Mutating an antibody Fv against an ABM domain-containing protein

The target was an ABM domain-containing protein from Bacteroidota.

Target sequence: MINVIVTYTVNPGFVPSNKANIQKFLEDFKKLDPSTFEYKVFVKEDGVTFVHYSNYSNEEVQHEVLNVPSFKEFQKLRDESGLNGSHKVEFLQSIL

Starting Fv, numbered sequentially along each chain: VH: EVQLQESGPGLVKPGGSLSLSCAASGFKFSLAEMSWVRQTPERGLEWVAYINDEGDKKYAPSTVKGRFTVSRDNAKNTLYLQMNSLTSEDTAVYYCAASRPYLDHYLFYWGQGTLVTVSS VL: DIQMTQSPASLSASVGDRVTITCRASENVRFKLAWYQQKPGKSPKLLVYNAQFLMEGVPSRFSGSGSGTDFSLTISSLQPEDFATYYCQHVYTFPFTFGSGTKLEIK

Backbone model:
């Protein structure tokens, strides 16, 4: 089981685009096997900091999810928008 | 546990060739981007090759471009470095290294290194 | 190619000291900067990514800072296990060049 948290802050003007791009890839993730992964996105109370939680049965599932075309496009547009070094990745271990 | 294990040390004369290998275990090798990094006391660490997961995208710096060729065999979980036209300046410890998802190009996993000596 | 100028080349210090190692890029690399630690006879170990974030298991006495062309790694209170060589590397565009290293020695 692979568990990941990704946190980043976007410029306020990019927030609507970021949300729209996230909606697109979450819709496309529905085409994948939902028993093999979980992907949730949150925004903090500041309205500009996003938290992505995901877990995957294995590396193959993770690779498949991360290579969905709409997800790759989301990453590209988010990164080009200017994250000012805020992109943080945490790899987590389950206590179960 | 992730392990990267380079082939044993090599000795070769100037102008010669040598092929290094790196055996990988503990992660899905076929899904990982891989690199070779070399090291000398004088020059420190030098990135010398990159190869993507499928093996169709490769880069090398100008210091070794055309002489060094990286390749991989995903069925054997093995990374390779073919080194041709070697000079004494290619004497170094050679490491294989891997990144992780989300940490693109940051070298998270490293082998123990193997010494290549180019000497008359 | 982007050149990484690291200083000092070597540094002698005592346990408990605060030290700072610097790294300058010849071009703007944004925040795409790594720090590695290498102990004698061992492989490099990634300490810091995106200029400022510590890898899991790295002690909080380490900190990275900077952006663009000027970066630093600070160790707030040296421990015996911190005596090693430290390298910066940018990961902005190919080729991903390293600094020349800073050897941190026990006084």

All structures and binding effects described here were computed, and none was measured.

1. The first design changed VH Phe27 to Asn and VH Pro101 to Trp. Phe27, in CDR-H1, only grazed the target's Glu59, while Pro101, in CDR-H3, rested against its Gln62. With these mutations, the binder was predicted to bind far less avidly, and the starting design remained the running best. No reliable pose emerged. Replacing proline with a bulky indole may have loosened the loop or crowded the target's helix, but losing Phe27 could equally have unsettled CDR-H1.

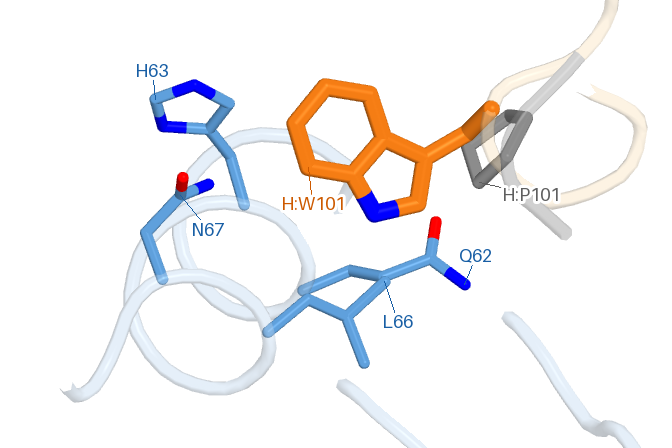
VH Pro101 to Trp, laid onto the earlier pose near target Gln62, His63, Leu66 and Asn67, with the old side chain gray, the new one orange and the target's residues blue. Here and below, any dashes link polar atoms that lie close in one sampled model; the text follows the consensus of the predictions, so the two can differ.

2. VH Leu103, in CDR-H3, lay against the target's Phe91 and was changed to Gly. Relative to the running best, this sharply lowered predicted affinity, and it was dropped. The complex could not be modelled with confidence. Glycine removes the hydrophobic side chain and frees the backbone, so the loop probably lost both a packing surface and some of its shape.

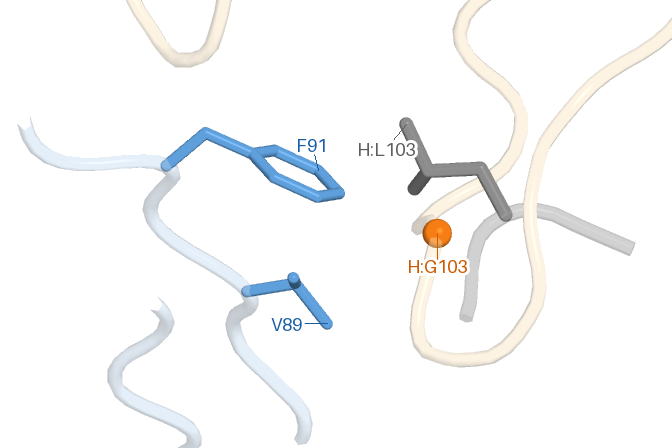
VH Leu103 to Gly, with target Val89 and Phe91.

3. Next came VH Ser30 to Arg in CDR-H1 and VL Phe96 to Tyr in CDR-L3. Neither original residue had a steady contact with the target. Our model suggested that the pair enhanced recognition, and this design became the running best. Arg30 formed a salt bridge with the target's Glu60, while Tyr96 stayed out of contact. A long, positive side chain reaching an acidic patch is the natural explanation, although an indirect contribution from Tyr96 cannot be excluded.

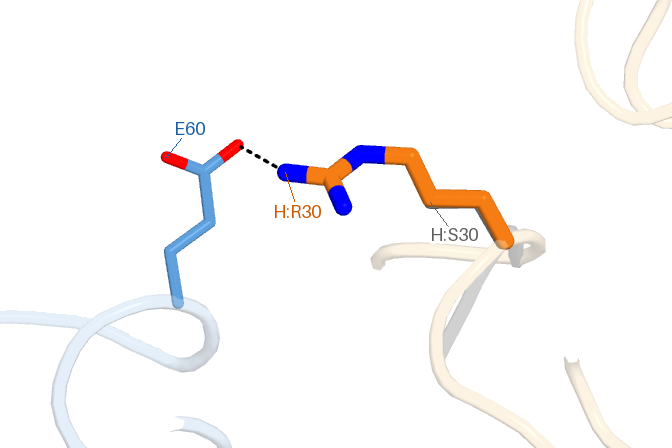
VH Ser30 to Arg, with target Glu60.

4. This design combined VH Pro101 to Trp with VL Phe31 to Gln. The proline leaned on the target's Gln62, and the phenylalanine, in CDR-L1, covered its loop residues Asn84 and Gly85. The combination was likely a major setback and was not kept. It gave no dependable pose. Trp101 had now appeared in two poor designs, which cast suspicion on it, but this one also gave up an aromatic contact.

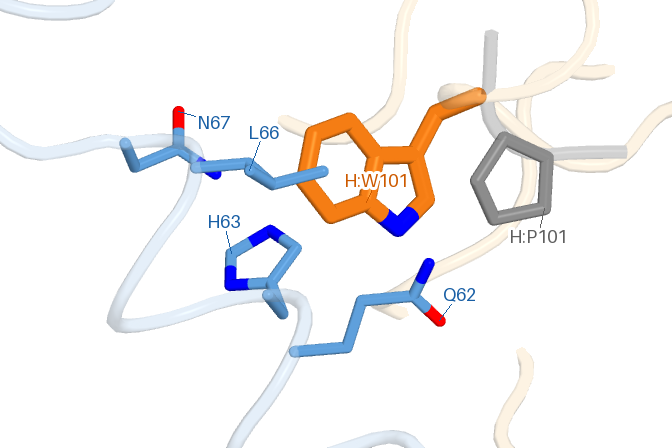
VH Pro101 to Trp, with target Gln62, His63, Leu66 and Asn67.

5. VH Pro101, still against the target's Gln62, became Arg, and VL Tyr49 became Asn. Tyr49, a framework residue, hydrogen-bonded to the backbone of the target's Val89. With both mutations, the binder was expected to bind much less avidly, so the running best stood. The model could not settle on a binding mode. Arginine, like tryptophan, is large and lacks proline's backbone constraint, while asparagine is probably too short to stand in for tyrosine. Either could have been responsible.

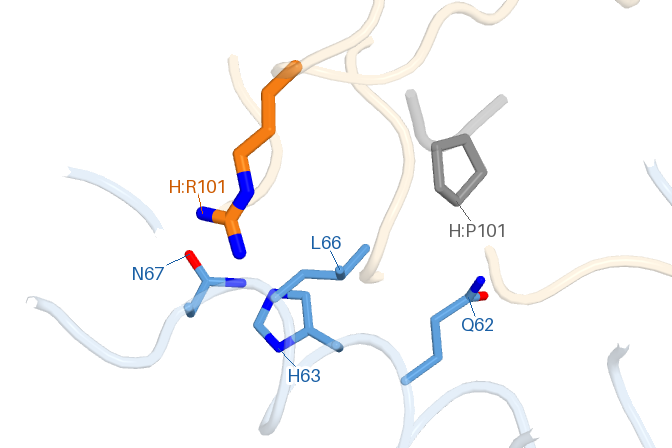
VH Pro101 to Arg, laid onto the earlier pose near target Gln62, His63, Leu66 and Asn67.

6. VH Arg100 to Asn was paired with VL Glu56 to Lys. Both original residues packed against the target's Phe91, and Glu56 also hydrogen-bonded to its backbone. Against the running best, computed affinity fell steeply, and both mutations were discarded. No convincing pose remained. Asparagine offers less surface to an aromatic ring than arginine does, and lysine cannot accept a hydrogen bond as glutamate can, so the pair may have undermined one anchor from two sides.

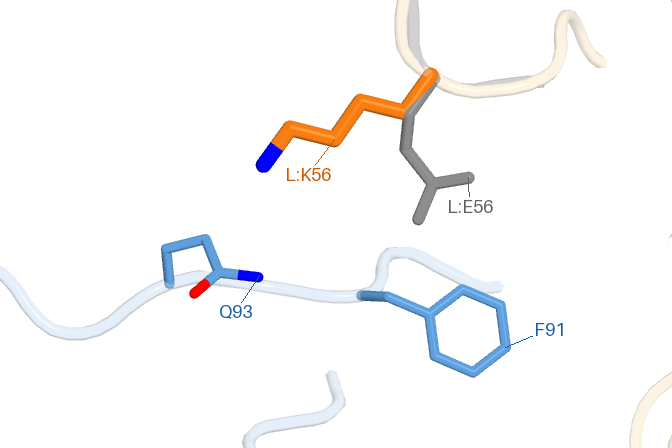
VL Glu56 to Lys, laid onto the earlier pose near target Phe91 and Gln93.

7. VL Arg30, a CDR-L1 residue with no lasting target contact, was changed to Lys. Our model suggested that this left recognition essentially unaffected, and the running best kept its arginine. The lysine did not engage the target either, as one might expect of a charge-preserving swap outside the contact surface.

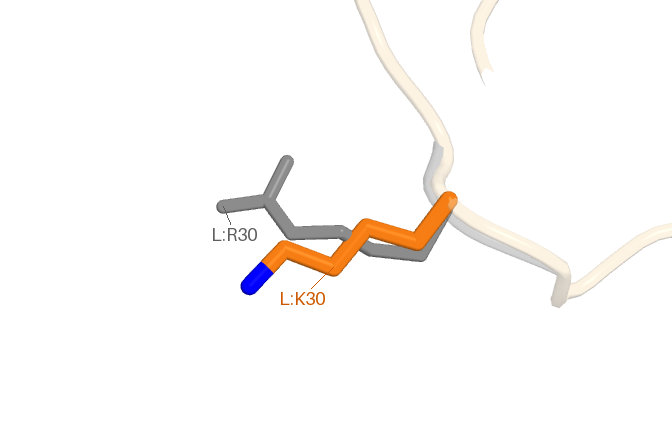
VL Arg30 to Lys, with no target residue close enough to be drawn.

8. VL Phe53, in CDR-L2, lay across the target's Ser86, His87 and Lys88 and was changed to Asn. This was likely an improvement, and the design became the running best. Asn53 nestled against the target's Gly85 and His87 and hydrogen-bonded to the backbone of Ser86 and His87. The interface shifted as well: VL Tyr49 now bonded to both the side chain and backbone of target His87, and VH Asp104 gained a salt bridge with target Lys72. Meanwhile, VH Leu103 lost contact with target Val89, and VL Phe31 with target Asn84 and Gly85. A small amide seems to have suited this loop's exposed backbone better than a ring that could only cover it.

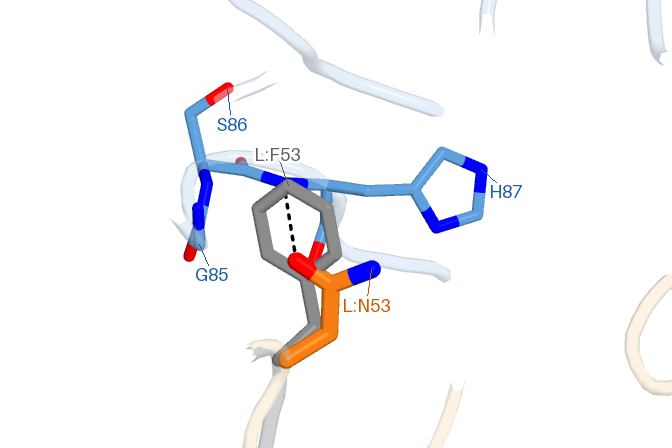
VL Phe53 to Asn, with the old binder laid onto the new pose beside target Gly85, Ser86 and His87.

9. VH Arg30 was changed to His and VL Tyr49 to Phe. The arginine paired with the target's Glu60, and the tyrosine packed against and hydrogen-bonded to its His87. With these mutations, the binder was predicted to bind far less avidly, and neither was retained. His30 hardly reached Glu60, while Phe49 lay against the target's Val89 instead of His87. VL Asn53 also lost much of its hold on the target loop. New contacts, including a salt bridge from VL Lys32 to target Asp79, apparently could not compensate for removing both a charge and a hydroxyl.

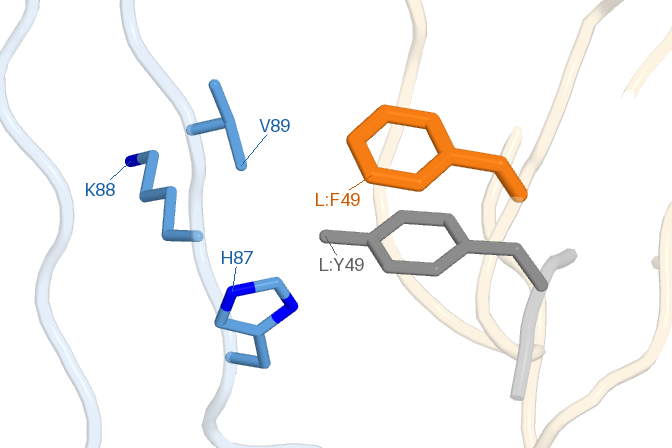
VL Tyr49 to Phe, with target His87, Lys88 and Val89.

10. This design changed VH Asp53 to Glu and VH Leu103 to Tyr. Asp53, in CDR-H2, hydrogen-bonded to the target's His63, whereas Leu103 no longer had a steady contact. Taking the running best as the baseline, the pair raised predicted affinity, and both were carried forward. Tyr103 packed onto the target's strand residues Val89 and Phe91, while Glu53 only brushed His63 in this model. The larger ring probably reached a hydrophobic surface that leucine had slipped away from, though neither mutation was tested alone.

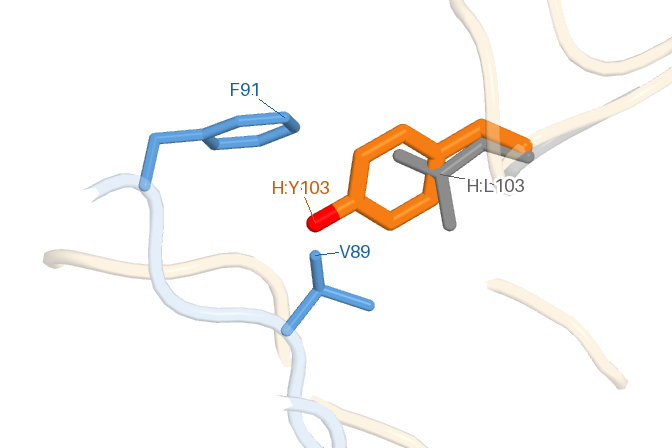
VH Leu103 to Tyr, with target Val89 and Phe91.

11. VH Leu31 to Ile came with VL Phe31 to Asp. The leucine sat against the target's Glu59, Glu60 and His63, and the phenylalanine by now against its Glu80 and Gly82. Our model suggested that these mutations hindered recognition, so they were set aside. Ile31 kept Glu59 and His63 but lost Glu60, and Asp31 put a negative charge close to the target's Asp79. VL Asn50 gained a hydrogen bond to Asp79, while VL Gln52 lost its bond to target Gly85. Charge repulsion and reduced packing were both plausible causes.

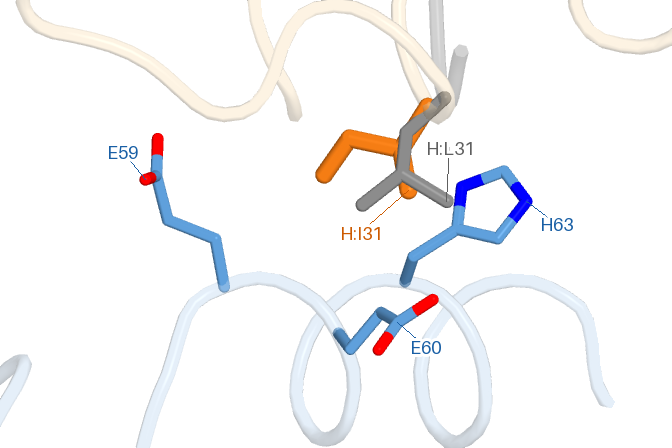
VH Leu31 to Ile, with target Glu59, Glu60 and His63.

12. VH Arg30, the partner of the target's Glu60, was returned to Ser, and VL Tyr49, bonded to the target's His87, became Leu. This was likely a severe setback, and the running best was unchanged. Neither replacement held a steady contact. VH Lys28 picked up a salt bridge to target Glu60 but lost its backbone hydrogen bond to Glu59. In CDR-H3, VH Tyr102 lost its bond to target Tyr56, and VH Tyr103 came off target Phe91. Removing two separate anchors seems to have disturbed the interface between them.

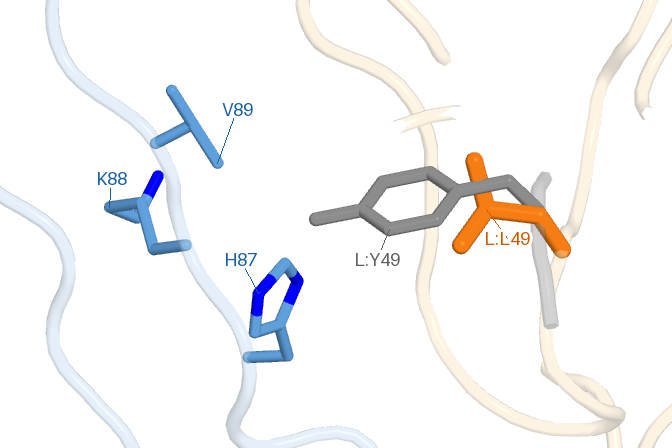
VL Tyr49 to Leu, with target His87, Lys88 and Val89.

13. VH Ser99, a CDR-H3 residue without a steady target contact, was changed to Asp. With this mutation, the binder was expected to bind more avidly, and the design took over as the running best. Asp99 made no steady contact either, so the contacts do not explain the gain. An effect on the loop's conformation is possible but speculative.

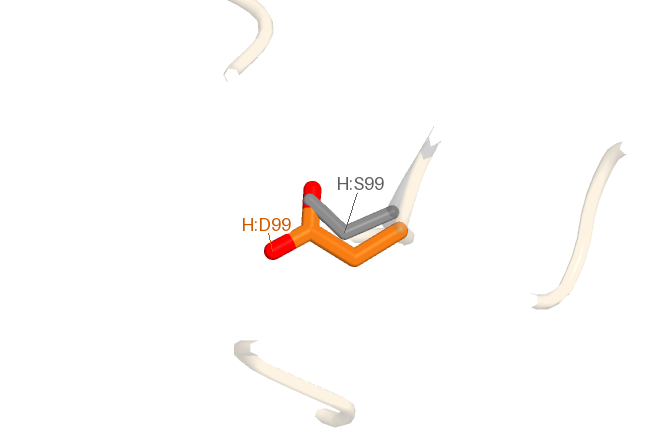
VH Ser99 to Asp, with no target residue close enough to be drawn.

14. VL Gln52, in CDR-L2, hydrogen-bonded to the backbone of the target's Gly85 and was changed to Ala. Predicted affinity stayed about level with the running best, and the glutamine was kept. Ala52 only skimmed the target's Asn84 and Gly85. The lost bond was apparently worth little, perhaps because water can serve an exposed backbone group about as well as a flexible glutamine.

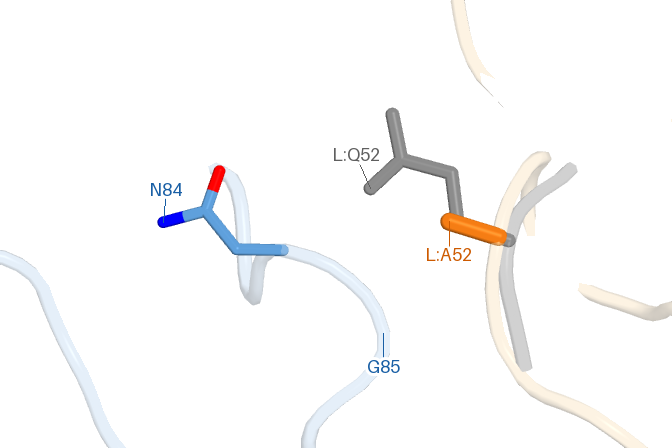
VL Gln52 to Ala, with target Asn84 and Gly85.

15. VH Tyr102 to Leu was combined with VL Gln52 to Ser. Tyr102, in CDR-H3, packed among the target's Val4, Val6, Leu66, Val89 and Phe91 and hydrogen-bonded to its Tyr56 and Gln62; Gln52 bonded to its Gly85 backbone. Our model suggested that the pair greatly hindered recognition, and it was rejected. Leu102 reached only Leu66 and Val89, whereas Ser52 preserved the bond to Gly85. VL Asn50 and Asn53 also lost contacts with the target. Since VL position 52 had tolerated alanine, the likelier cause was an underfilled pocket, stripped of its hydrogen bonds, at VH 102.

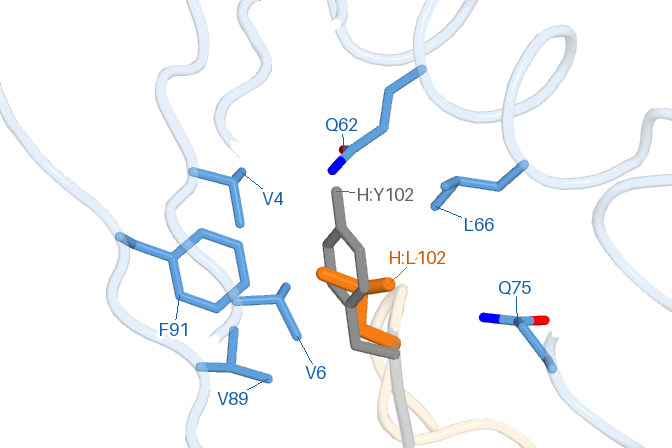
VH Tyr102 to Leu, with target Val4, Val6, Gln62, Leu66, Gln75, Val89 and Phe91.

16. VH Glu53, which in the running best hydrogen-bonded to the target's His63, was changed to Gln. This was likely a step backward, and the glutamate stayed. Gln53 still touched His63 but no longer hydrogen-bonded to it. The two side chains are nearly the same size, which suggests that the histidine preferred a carboxylate, a stronger acceptor than an amide.

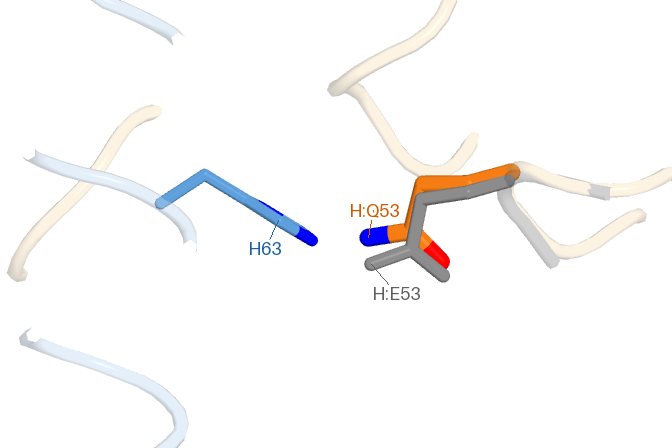
VH Glu53 to Gln, with target His63.

17. VH Tyr102, seated in the target's hydrophobic pocket and bonded to its Tyr56 and Gln62, was changed to Phe. With this mutation, the binder was predicted to bind less avidly, and it was not adopted. Phe102 kept all the hydrophobic packing but neither hydrogen bond, and VH Pro101 came to rest against target Gln62. The hydroxyl therefore appeared to matter in its own right. The predicted loss was milder than in the leucine design, consistent with the ring also doing useful work.

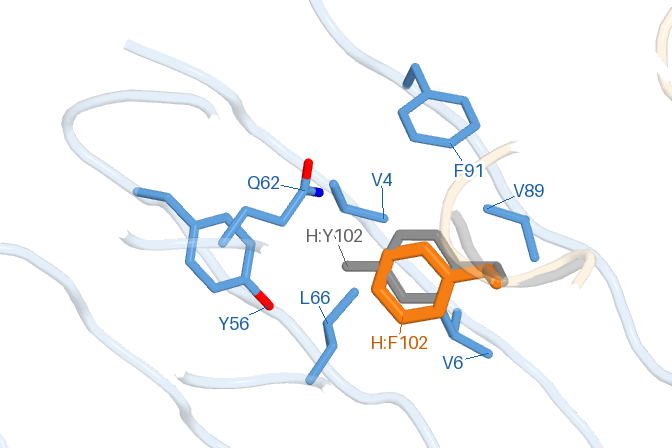
VH Tyr102 to Phe, with target Val4, Val6, Tyr56, Gln62, Leu66, Val89 and Phe91.

18. VL Tyr49, which packed against the target's His87 and hydrogen-bonded to its side chain and backbone, was changed to Asn, this time alone. Compared with the running best, computed affinity dropped, and the tyrosine was retained. Asn49 made no steady target contact. Together with the Phe and Leu designs, this suggested that the position needed both reach and a hydrogen-bonding tip.

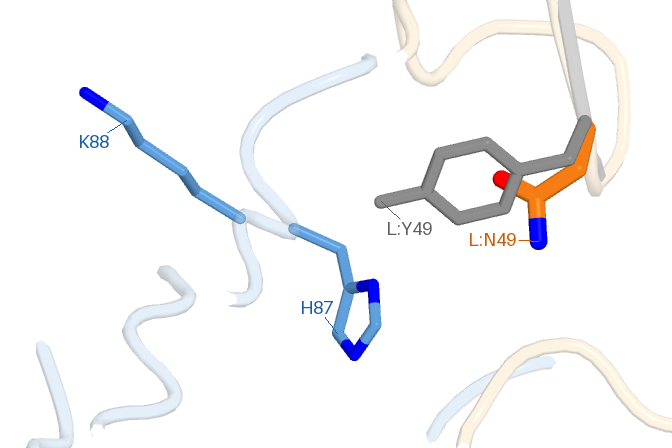
VL Tyr49 to Asn, with target His87 and Lys88.

The best design overall was design 13. It carried VH Ser30 to Arg, Asp53 to Glu, Ser99 to Asp and Leu103 to Tyr, together with VL Phe53 to Asn and Phe96 to Tyr. It was predicted to bind far better than the starting Fv, and its interface was modelled with confidence.

Final sequence: VH: EVQLQESGPGLVKPGGSLSLSCAASGFKFRLAEMSWVRQTPERGLEWVAYINEEGDKKYAPSTVKGRFTVSRDNAKNTLYLQMNSLTSEDTAVYYCAADRPYYDHYLFYWGQGTLVTVSS VL: DIQMTQSPASLSASVGDRVTITCRASENVRFKLAWYQQKPGKSPKLLVYNAQNLMEGVPSRFSGSGSGTDFSLTISSLQPEDFATYYCQHVYTFPYTFGSGTKLEIK

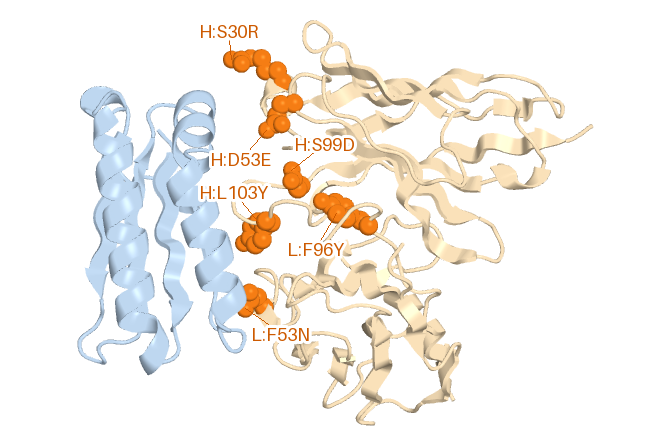
The whole final complex, with the target pale blue, the binder pale orange and the side chains that differ from the start as orange spheres.

What the predictions favored against this target was a hydrophobic core with well-matched polar contacts around it. At the center, tyrosine at VH 102 filled the pocket formed by target Val4, Val6, Leu66, Val89 and Phe91, with its hydroxyl engaging Tyr56 and Gln62. The best design covered more of that surface with VH Tyr103 and Arg100, and paired VH Asp104 with target Lys72. Aspartate at VH 99 was favored for reasons the contacts did not reveal.

On the target helix bearing Glu59, Glu60 and His63, the models favored a long positive side chain at VH 30, leucine at VH 31 and a carboxylate at VH 53. The target loop from Gly85 to His87 was best served by hydrogen-bonding partners, namely tyrosine at VL 49 and a small amide at VL 53. VL 52 tolerated alanine, and VL 30 tolerated lysine.

The predictions argued against removing the hydroxyl at VH 102, shortening VL Tyr49, neutralizing VH Glu53 or putting glycine at VH 103. With less certainty, because these mutations were only tried in pairs, they also disfavored large replacements for VH Pro101, changing VH Arg100 and VL Glu56 together, and placing an acidic residue at VL 31 beside the target's Asp79.